How does a small helical protein get a grip on a surface where charged side chains, greasy ones and exposed backbone lie side by side? That is the problem posed by this site on a glyoxalase-like domain protein from Clostridium. Its helices present arginine, lysine and glutamate, while its loops mix leucine and isoleucine with glycine and aspartate.

The target sequence: MYNGLGHIAIRVSDMKRALKFYCSGMGLKQKFSLKDAEEKPWIEYLEIVPGSFIELFYDNKNQIPQKLDPDRLSYLHACIETPDIKNCERQLKENGILTDGPIKMQSDKSWQLWVTDPDGNRIEIMEYTKESLQVQK

The starting design, an 89-residue minibinder: SLEEKLRKALKDFSGKEVRKLLKELAKEKDPEKRAEIIAEIAQIYYDNGNPENIEKKLKEAIKKAGDDKEVKEIVELLLEEVKKLAAKQ

Predicted structure:
Amino acid sequence: MYNGLGHIAIRVSDMKRALKFYCSGMGLKQKFSLKDAEEKPWIEYLEIVPGSFIELFYDNKNQIPQKLDPDRLSYLHACIETPDIKNCERQLKENGILTDGPIKMQSDKSWQLWVTDPDGNRIEIMEYTKESLQVQK
Amino acid sequence: SLEEKLRKALKDFSGKEVRKLLKELAKEKDPEKRAEIIAEIAQIYYDNGNPENIEKKLKEAIKKAGDDKEVKEIVELLLEEVKKLAAKQ
Repeated sequence: MYNGLGHIAIRVSDMKRALKFYCSGMGLKQKFSLKDAEEKPWIEYLEIVPGSFIELFYDNKNQIPQKLDPDRLSYLHACIETPDIKNCERQLKENGILTDGPIKMQSDKSWQLWVTDPDGNRIEIMEYTKESLQVQK
Repeated sequence: SLEEKLRKALKDFSGKEVRKLLKELAKEKDPEKRAEIIAEIAQIYYDNGNPENIEKKLKEAIKKAGDDKEVKEIVELLLEEVKKLAAKQ
């Protein structure tokens, strides 16, 4: 029925700043852009791997970024899988990204590392181990 | 050296561009140019993270600086600049 998750979408307060974070900082590829019915900038598609994206939506209302509440009954975070979390951490820091904390082992036996984008959207970076519950046979 | 002390205090914040600016800051004697370098570092922090997390980490770095008054003053100025950038949004 399904092949996987295609994308997540977030609205950003400042597209230039978001592109610096996600592209220059995190290494995602800006693949294409969409315009709305009035030909105004609408969505930037950032490729993680072929067919998998983060969509960045422009804020046309100059909204103040919403403070994330980890106890809210809604969206919490996105997760991006990496084959080498130590190398990923090194590159993120070299590119100027402040990670939220150190690499840690989670109770599902995967390695995780957290970053938070300029608008407060949390991103989990994760590396599977052979013991990871998510990939257990 | 001042550069080494700053890199230690800001180890979680010292990507390639920031390391270059910290080296320049450690050598600069002109107060106006020092302030410009500090503002540039703060802009890099602001562009590459969430302001609340950055402010929290800078406050931690101020505590860890202890009695090193020069390092503490510089990190306090960085914190002030990040707060200014966040307040403009």

All structures and outcomes here are model predictions, not experimental measurements. Each variant is compared with the parent sequence, meaning the best design up to that point.

The F13E/Y46W/N50S variant is predicted to bind the target less strongly than the parent sequence, and is set aside. In the parent, loop residues Phe13 and Asn50 rest against the target's Leu98 and Thr116 respectively, while Tyr46 in helix 3 lies against and hydrogen-bonds to the target's Arg17. The variant cannot be placed reliably on the target, and no single change can be blamed.

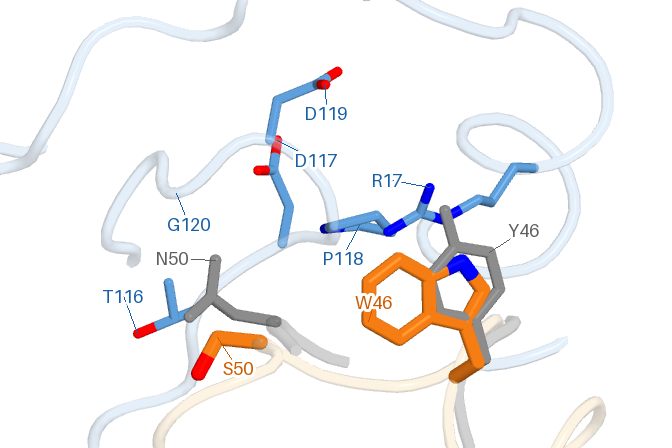
N50S and Y46W near the target's Arg17 and Thr116 to Gly120, with old side chains gray, new ones orange and target residues blue. Dashes in these pictures mark polar contacts in a single prediction; the discussion ignores those that don't recur across predictions.

With N48D, the binder is expected to bind far less readily. Its Asn48, in helix 3, sits against the target's Gly96 and Ile97, whereas the aspartate version has no trustworthy bound structure. The two side chains are almost the same shape, so the likely trouble is the cost of drawing a negative charge out of water and against a nonpolar patch.

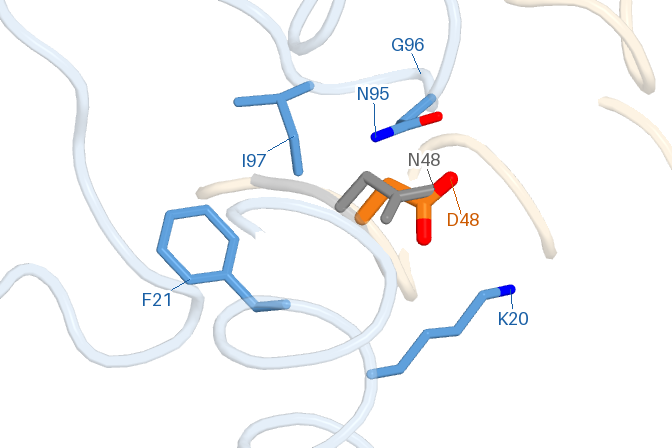
N48D beside the target's Lys20, Phe21, Asn95, Gly96 and Ile97.

If G49S is engineered into this binder, the target is predicted to find it an essentially unchanged partner. The binder's loop residue Gly49 only grazes the target's Arg17, Phe21 and Thr116 to Pro118, while serine settles against the target's Leu98. There appears to be room for a small side chain but little reward, and glycine stays.

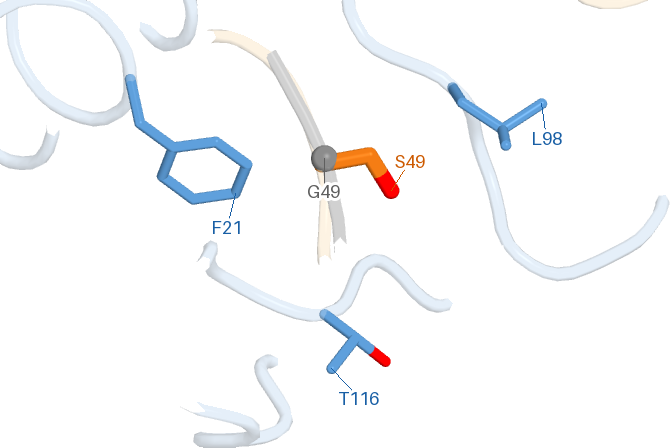
G49S with the target's Phe21, Leu98 and Thr116.

It seems from the model that F13L/R19I/K57N binds less strongly than the parent sequence. The parent's Phe13 and Lys57 (helix 4) both lean on the target's Leu98, and its Arg19 (helix 2) forms a salt bridge with the target's Glu94. Isoleucine cannot make that bridge, but with three changes and no dependable model of the complex, the cause remains open.

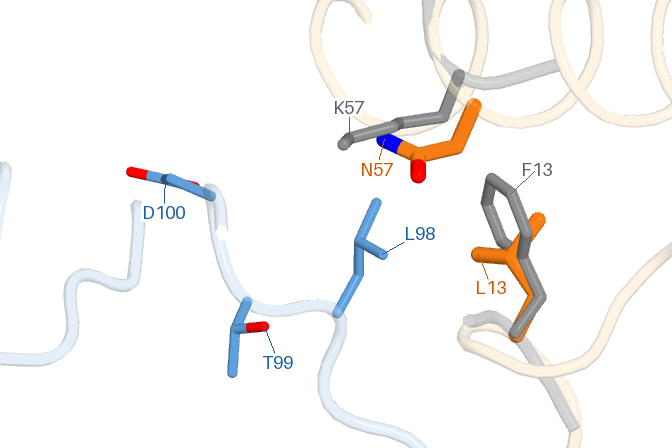
K57N and F13L near the target's Leu98, Thr99 and Asp100.

Carrying N50Q, the binder is predicted to engage the target less readily. Its Asn50 touches the target's Thr116, and glutamine moves the same amide one carbon farther out. That may put a polar group somewhere unhelpful, though the variant's position is too uncertain to tell.

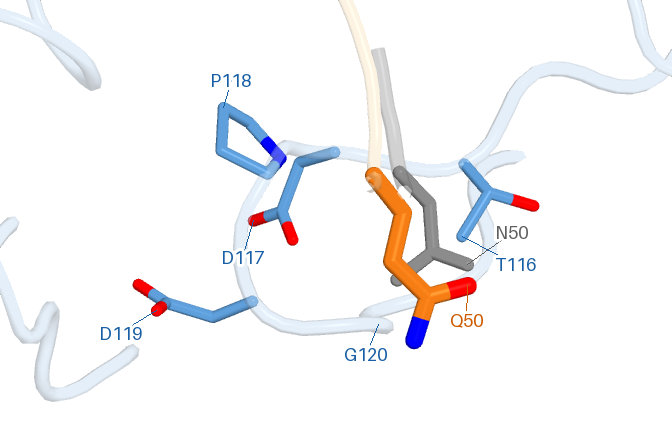
N50Q beside the target's Thr116 to Gly120.

If N48M is built in, the target is expected to find the binder a far tighter partner. Met48 keeps the contacts that asparagine makes with the target's Gly96 and Ile97, and also reaches Lys20 and Gly25 on a target helix. A flexible, nonpolar side chain plausibly fills the space between helix and loop without the cost of burying an amide. This variant becomes the parent sequence.

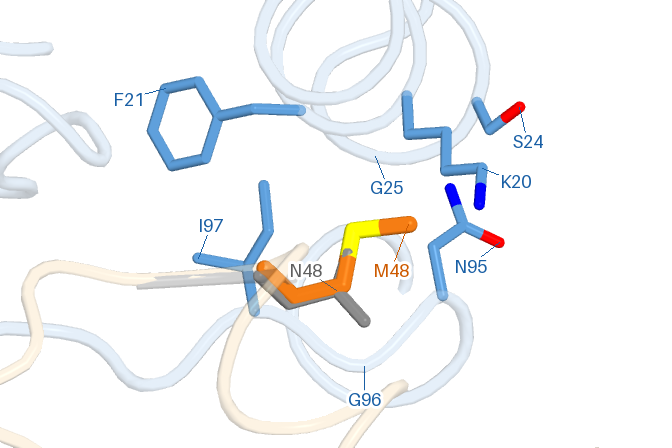
N48M among the target's Lys20, Phe21, Gly25, Gly96 and Ile97.

The Y46D variant is computed to bind less strongly than this new parent. The binder's Tyr46 offers the target's Arg17 both a hydrogen bond and a surface to lie against. Aspartate trades these for a salt bridge, and the binder's Met48 gains a backbone hydrogen bond to the target's Leu98. Apparently these polar gains do not repay the loss of the ring.

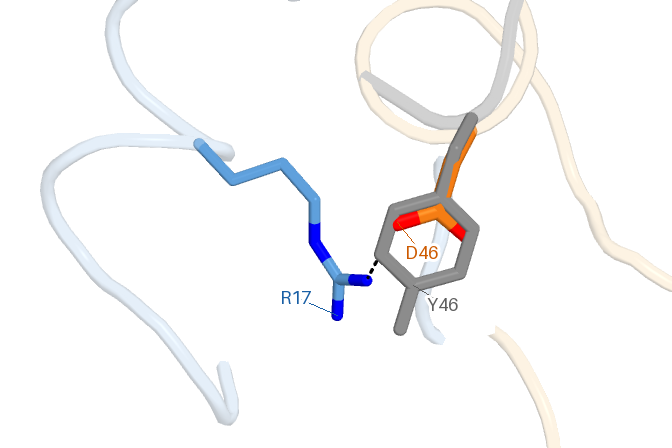
Y46D next to the target's Arg17.

With Y46K/M48Q/I54W, predicted binding is far weaker. In the parent, Tyr46 holds the target's Arg17, Met48 sits between the target's helix and loop, and Ile54 in helix 4 touches the target's Leu98. No convincing bound arrangement emerges for the variant. Making position 48 polar again is a reasonable suspect, but its effect cannot be separated from the others.

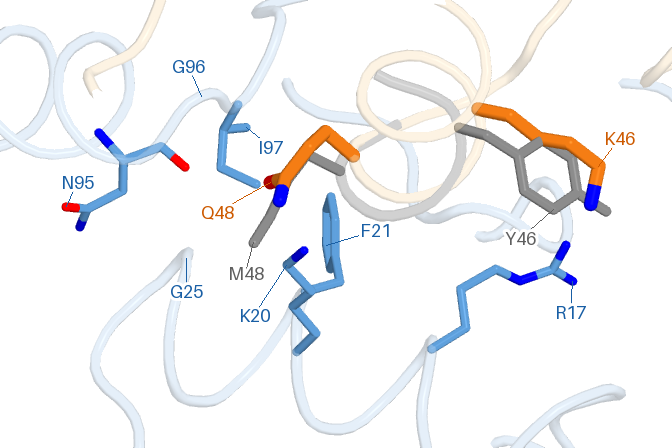
M48Q and Y46K with the target's Arg17, Lys20, Gly25, Gly96 and Ile97.

If Y46R is introduced, the modelled affinity stays about the same. The binder's Arg46 brings a positive charge close to the target's Arg17 and loses the hydrogen bond, yet still lies against it. Set beside the aspartate result, this suggests that a broad contact surface matters more here than opposite charge. Tyrosine is retained.

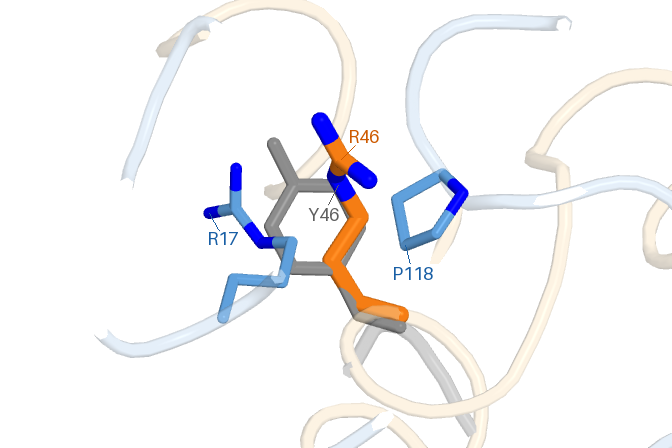
Y46R with the target's Arg17 and Pro118.

The N50Y variant appears, by prediction, to bind more strongly than the parent sequence. Where the binder's Asn50 meets just Thr116 on the target, tyrosine also reaches Leu68, Asp119 and Gly120. Since the longer glutamine fares poorly here, the benefit probably comes from the wide, rigid ring rather than from length alone. N50Y joins N48M in the parent sequence.

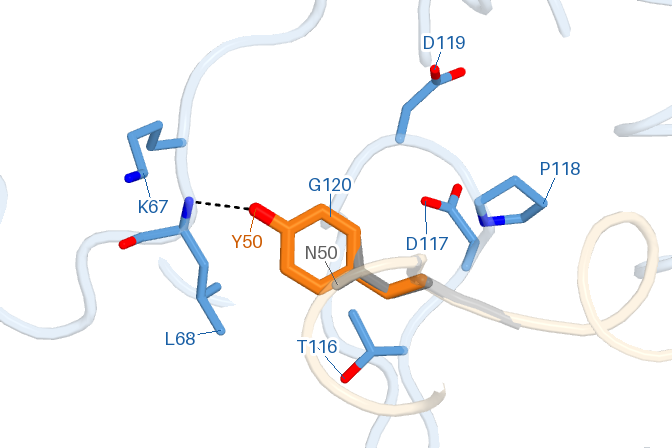
N50Y among the target's Leu68, Thr116, Asp119 and Gly120.

Given K63E, the binder is expected to bind much as before. Position 63 in its helix 4 makes no lasting contact with the target as either lysine or glutamate, which probably explains why a full charge reversal matters so little. The change is not kept.

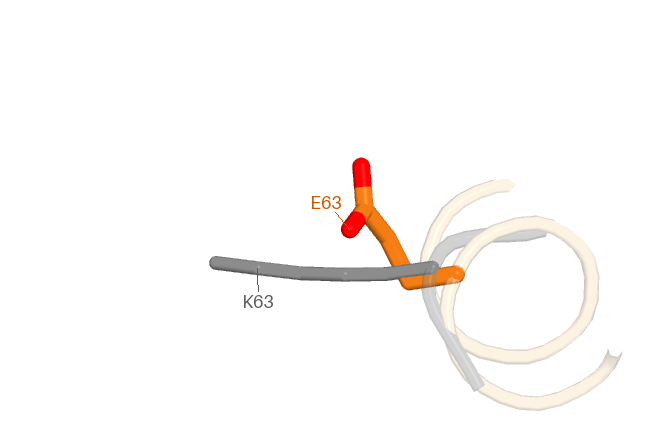
K63E, with no target residue close enough to be drawn.

If F13Y/P51E/K57S is engineered in, the target is predicted to find the binder a looser partner. Tyr13 rests on the target's Leu98 as phenylalanine does, but Ser57 only skims it, where lysine makes firm contact. In helix 4, Glu51 loses proline's faint touch on the target's Arg17 and Pro118, although the binder's Gly49 gains a backbone hydrogen bond to Arg17. Thinner coverage of Leu98 could contribute, as could the loss of a rigid proline.

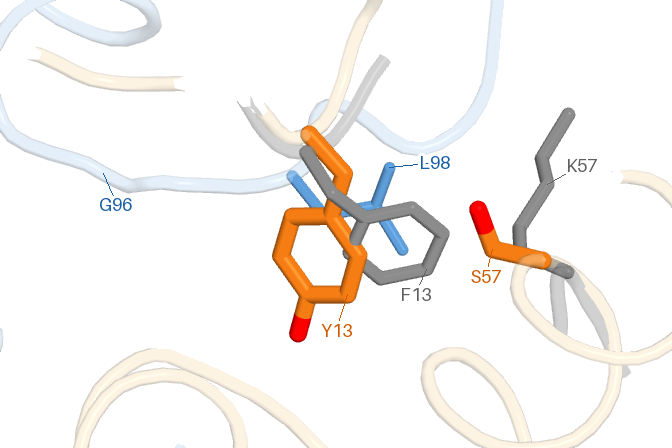
F13Y and K57S near the target's Gly96 and Leu98.

The E55I variant seems, in the model, to bind about as strongly as the parent sequence. Neither glutamate nor isoleucine at this position in the binder's helix 4 stays in touch with the target, so the added nonpolar surface presumably has nothing to grip. Glu55 remains.

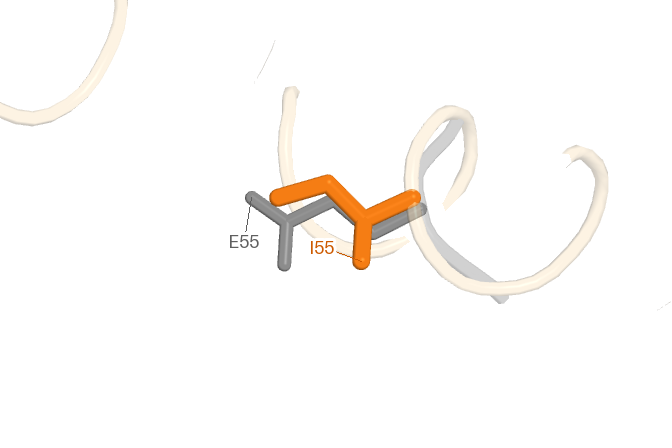
E55I, with no target residue near enough to show.

With F13Y/L22M/E24K, the binder is predicted to bind more readily, and all three changes pass into the parent sequence. Tyr13 keeps the contact with the target's Leu98, while positions 22 and 24 in helix 2 have no persistent target contact before or after. The contacts do not explain the gain, and F13Y, which also appears in a weaker variant, cannot take the credit alone.

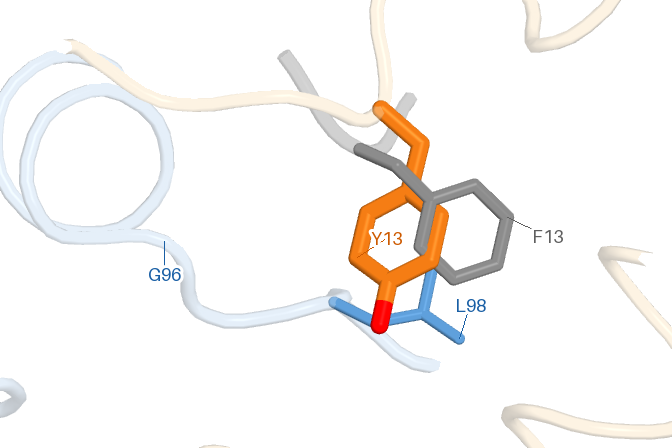
F13Y beside the target's Gly96 and Leu98.

If K57R is added, the target is expected to find the binder much the same partner. Lysine and arginine both lie against the target's Leu98, probably through the hydrocarbon stretch that each carries below its charged tip. The parent keeps Lys57.

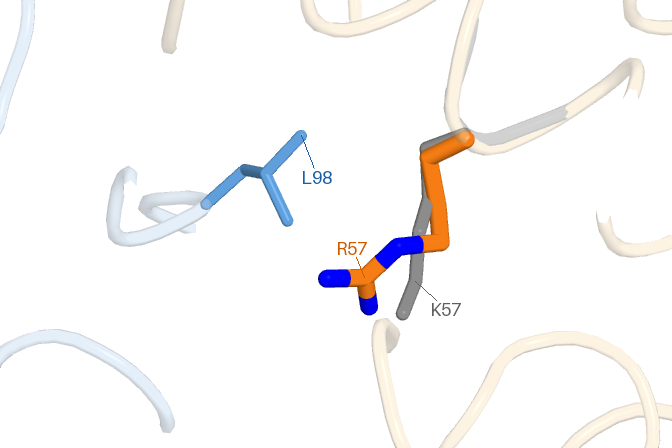
K57R next to the target's Leu98.

The R19Y variant is modelled as binding less strongly than the parent sequence. Arg19's salt bridge to the target's Glu94 disappears, and tyrosine finds no stable contact in its place. The binder's Asp47 also stops pressing against the target's Arg17. This single change suggests that the charge pair is worth preserving.

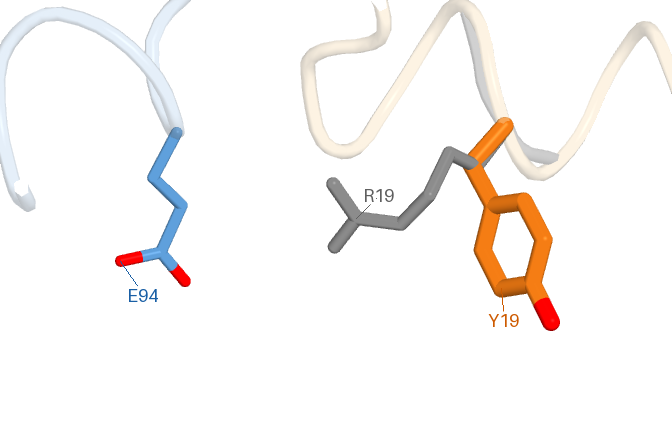
R19Y with the target's Glu94.

Bearing G15N, the binder is predicted to bind far less readily. Its loop residue Gly15 only brushes the target's Lys93, Glu94 and Gly96. Asparagine makes closer contact, with Asn95 and Gly96, but the binder's Lys16 loses its backbone hydrogen bond to the target's Glu94, and Met48 loses touch with the target's Ile97. The added side chain may wedge the surfaces apart, or disturb a loop shape that glycine adopts easily.

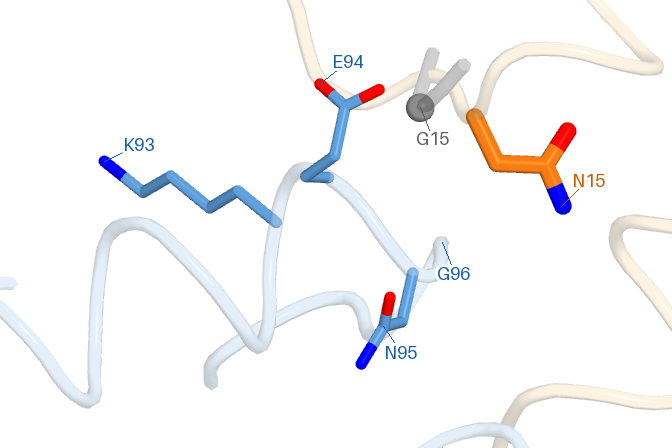
G15N beside the target's Lys93, Glu94, Asn95 and Gly96.

The best design overall is therefore F13Y/L22M/E24K/N48M/N50Y. It is predicted to bind far more strongly than the starting design, and its interface is modelled with confidence.

Its sequence: SLEEKLRKALKDYSGKEVRKLMKKLAKEKDPEKRAEIIAEIAQIYYDMGYPENIEKKLKEAIKKAGDDKEVKEIVELLLEEVKKLAAKQ

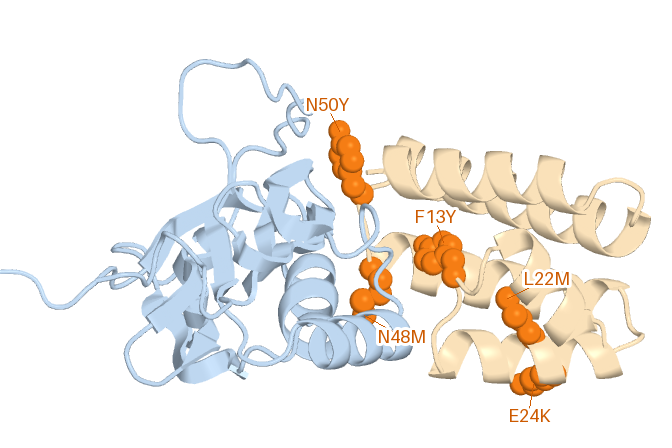
The whole final complex, with the target pale blue, the binder pale orange and side chains that differ from the start as orange spheres.

What does this target want from a binder? The predictions most clearly favor a flexible, nonpolar methionine at binder position 48, reaching from the target's Lys20 and Gly25 to Gly96 and Ile97. They also favor an aromatic tyrosine at position 50, spread over the target's Leu68, Thr116, Asp119 and Gly120. Position 46 does best with a large side chain, tyrosine or arginine, that can lie along the target's Arg17. The target's Leu98 is covered by an aromatic ring at binder position 13 and a long lysine or arginine at 57, though the need for these is less certain because the unfavorable replacements come only in combinations.

Around those contacts, the predictions favor keeping the binder's Arg19 paired with the target's Glu94, and keeping glycine at 15, next to the backbone hydrogen bond made by Lys16. The binder's Asp47 also forms a salt bridge with the target's Lys20, and its Gln89 a hydrogen bond with the target's Ser13, but neither is tested by a change. The choices to avoid in the binder are aspartate at 46 or 48, glutamine at 50, asparagine at 15 and loss of the positive charge at 19. Single changes at 55 and 63, away from the interface, make little predicted difference.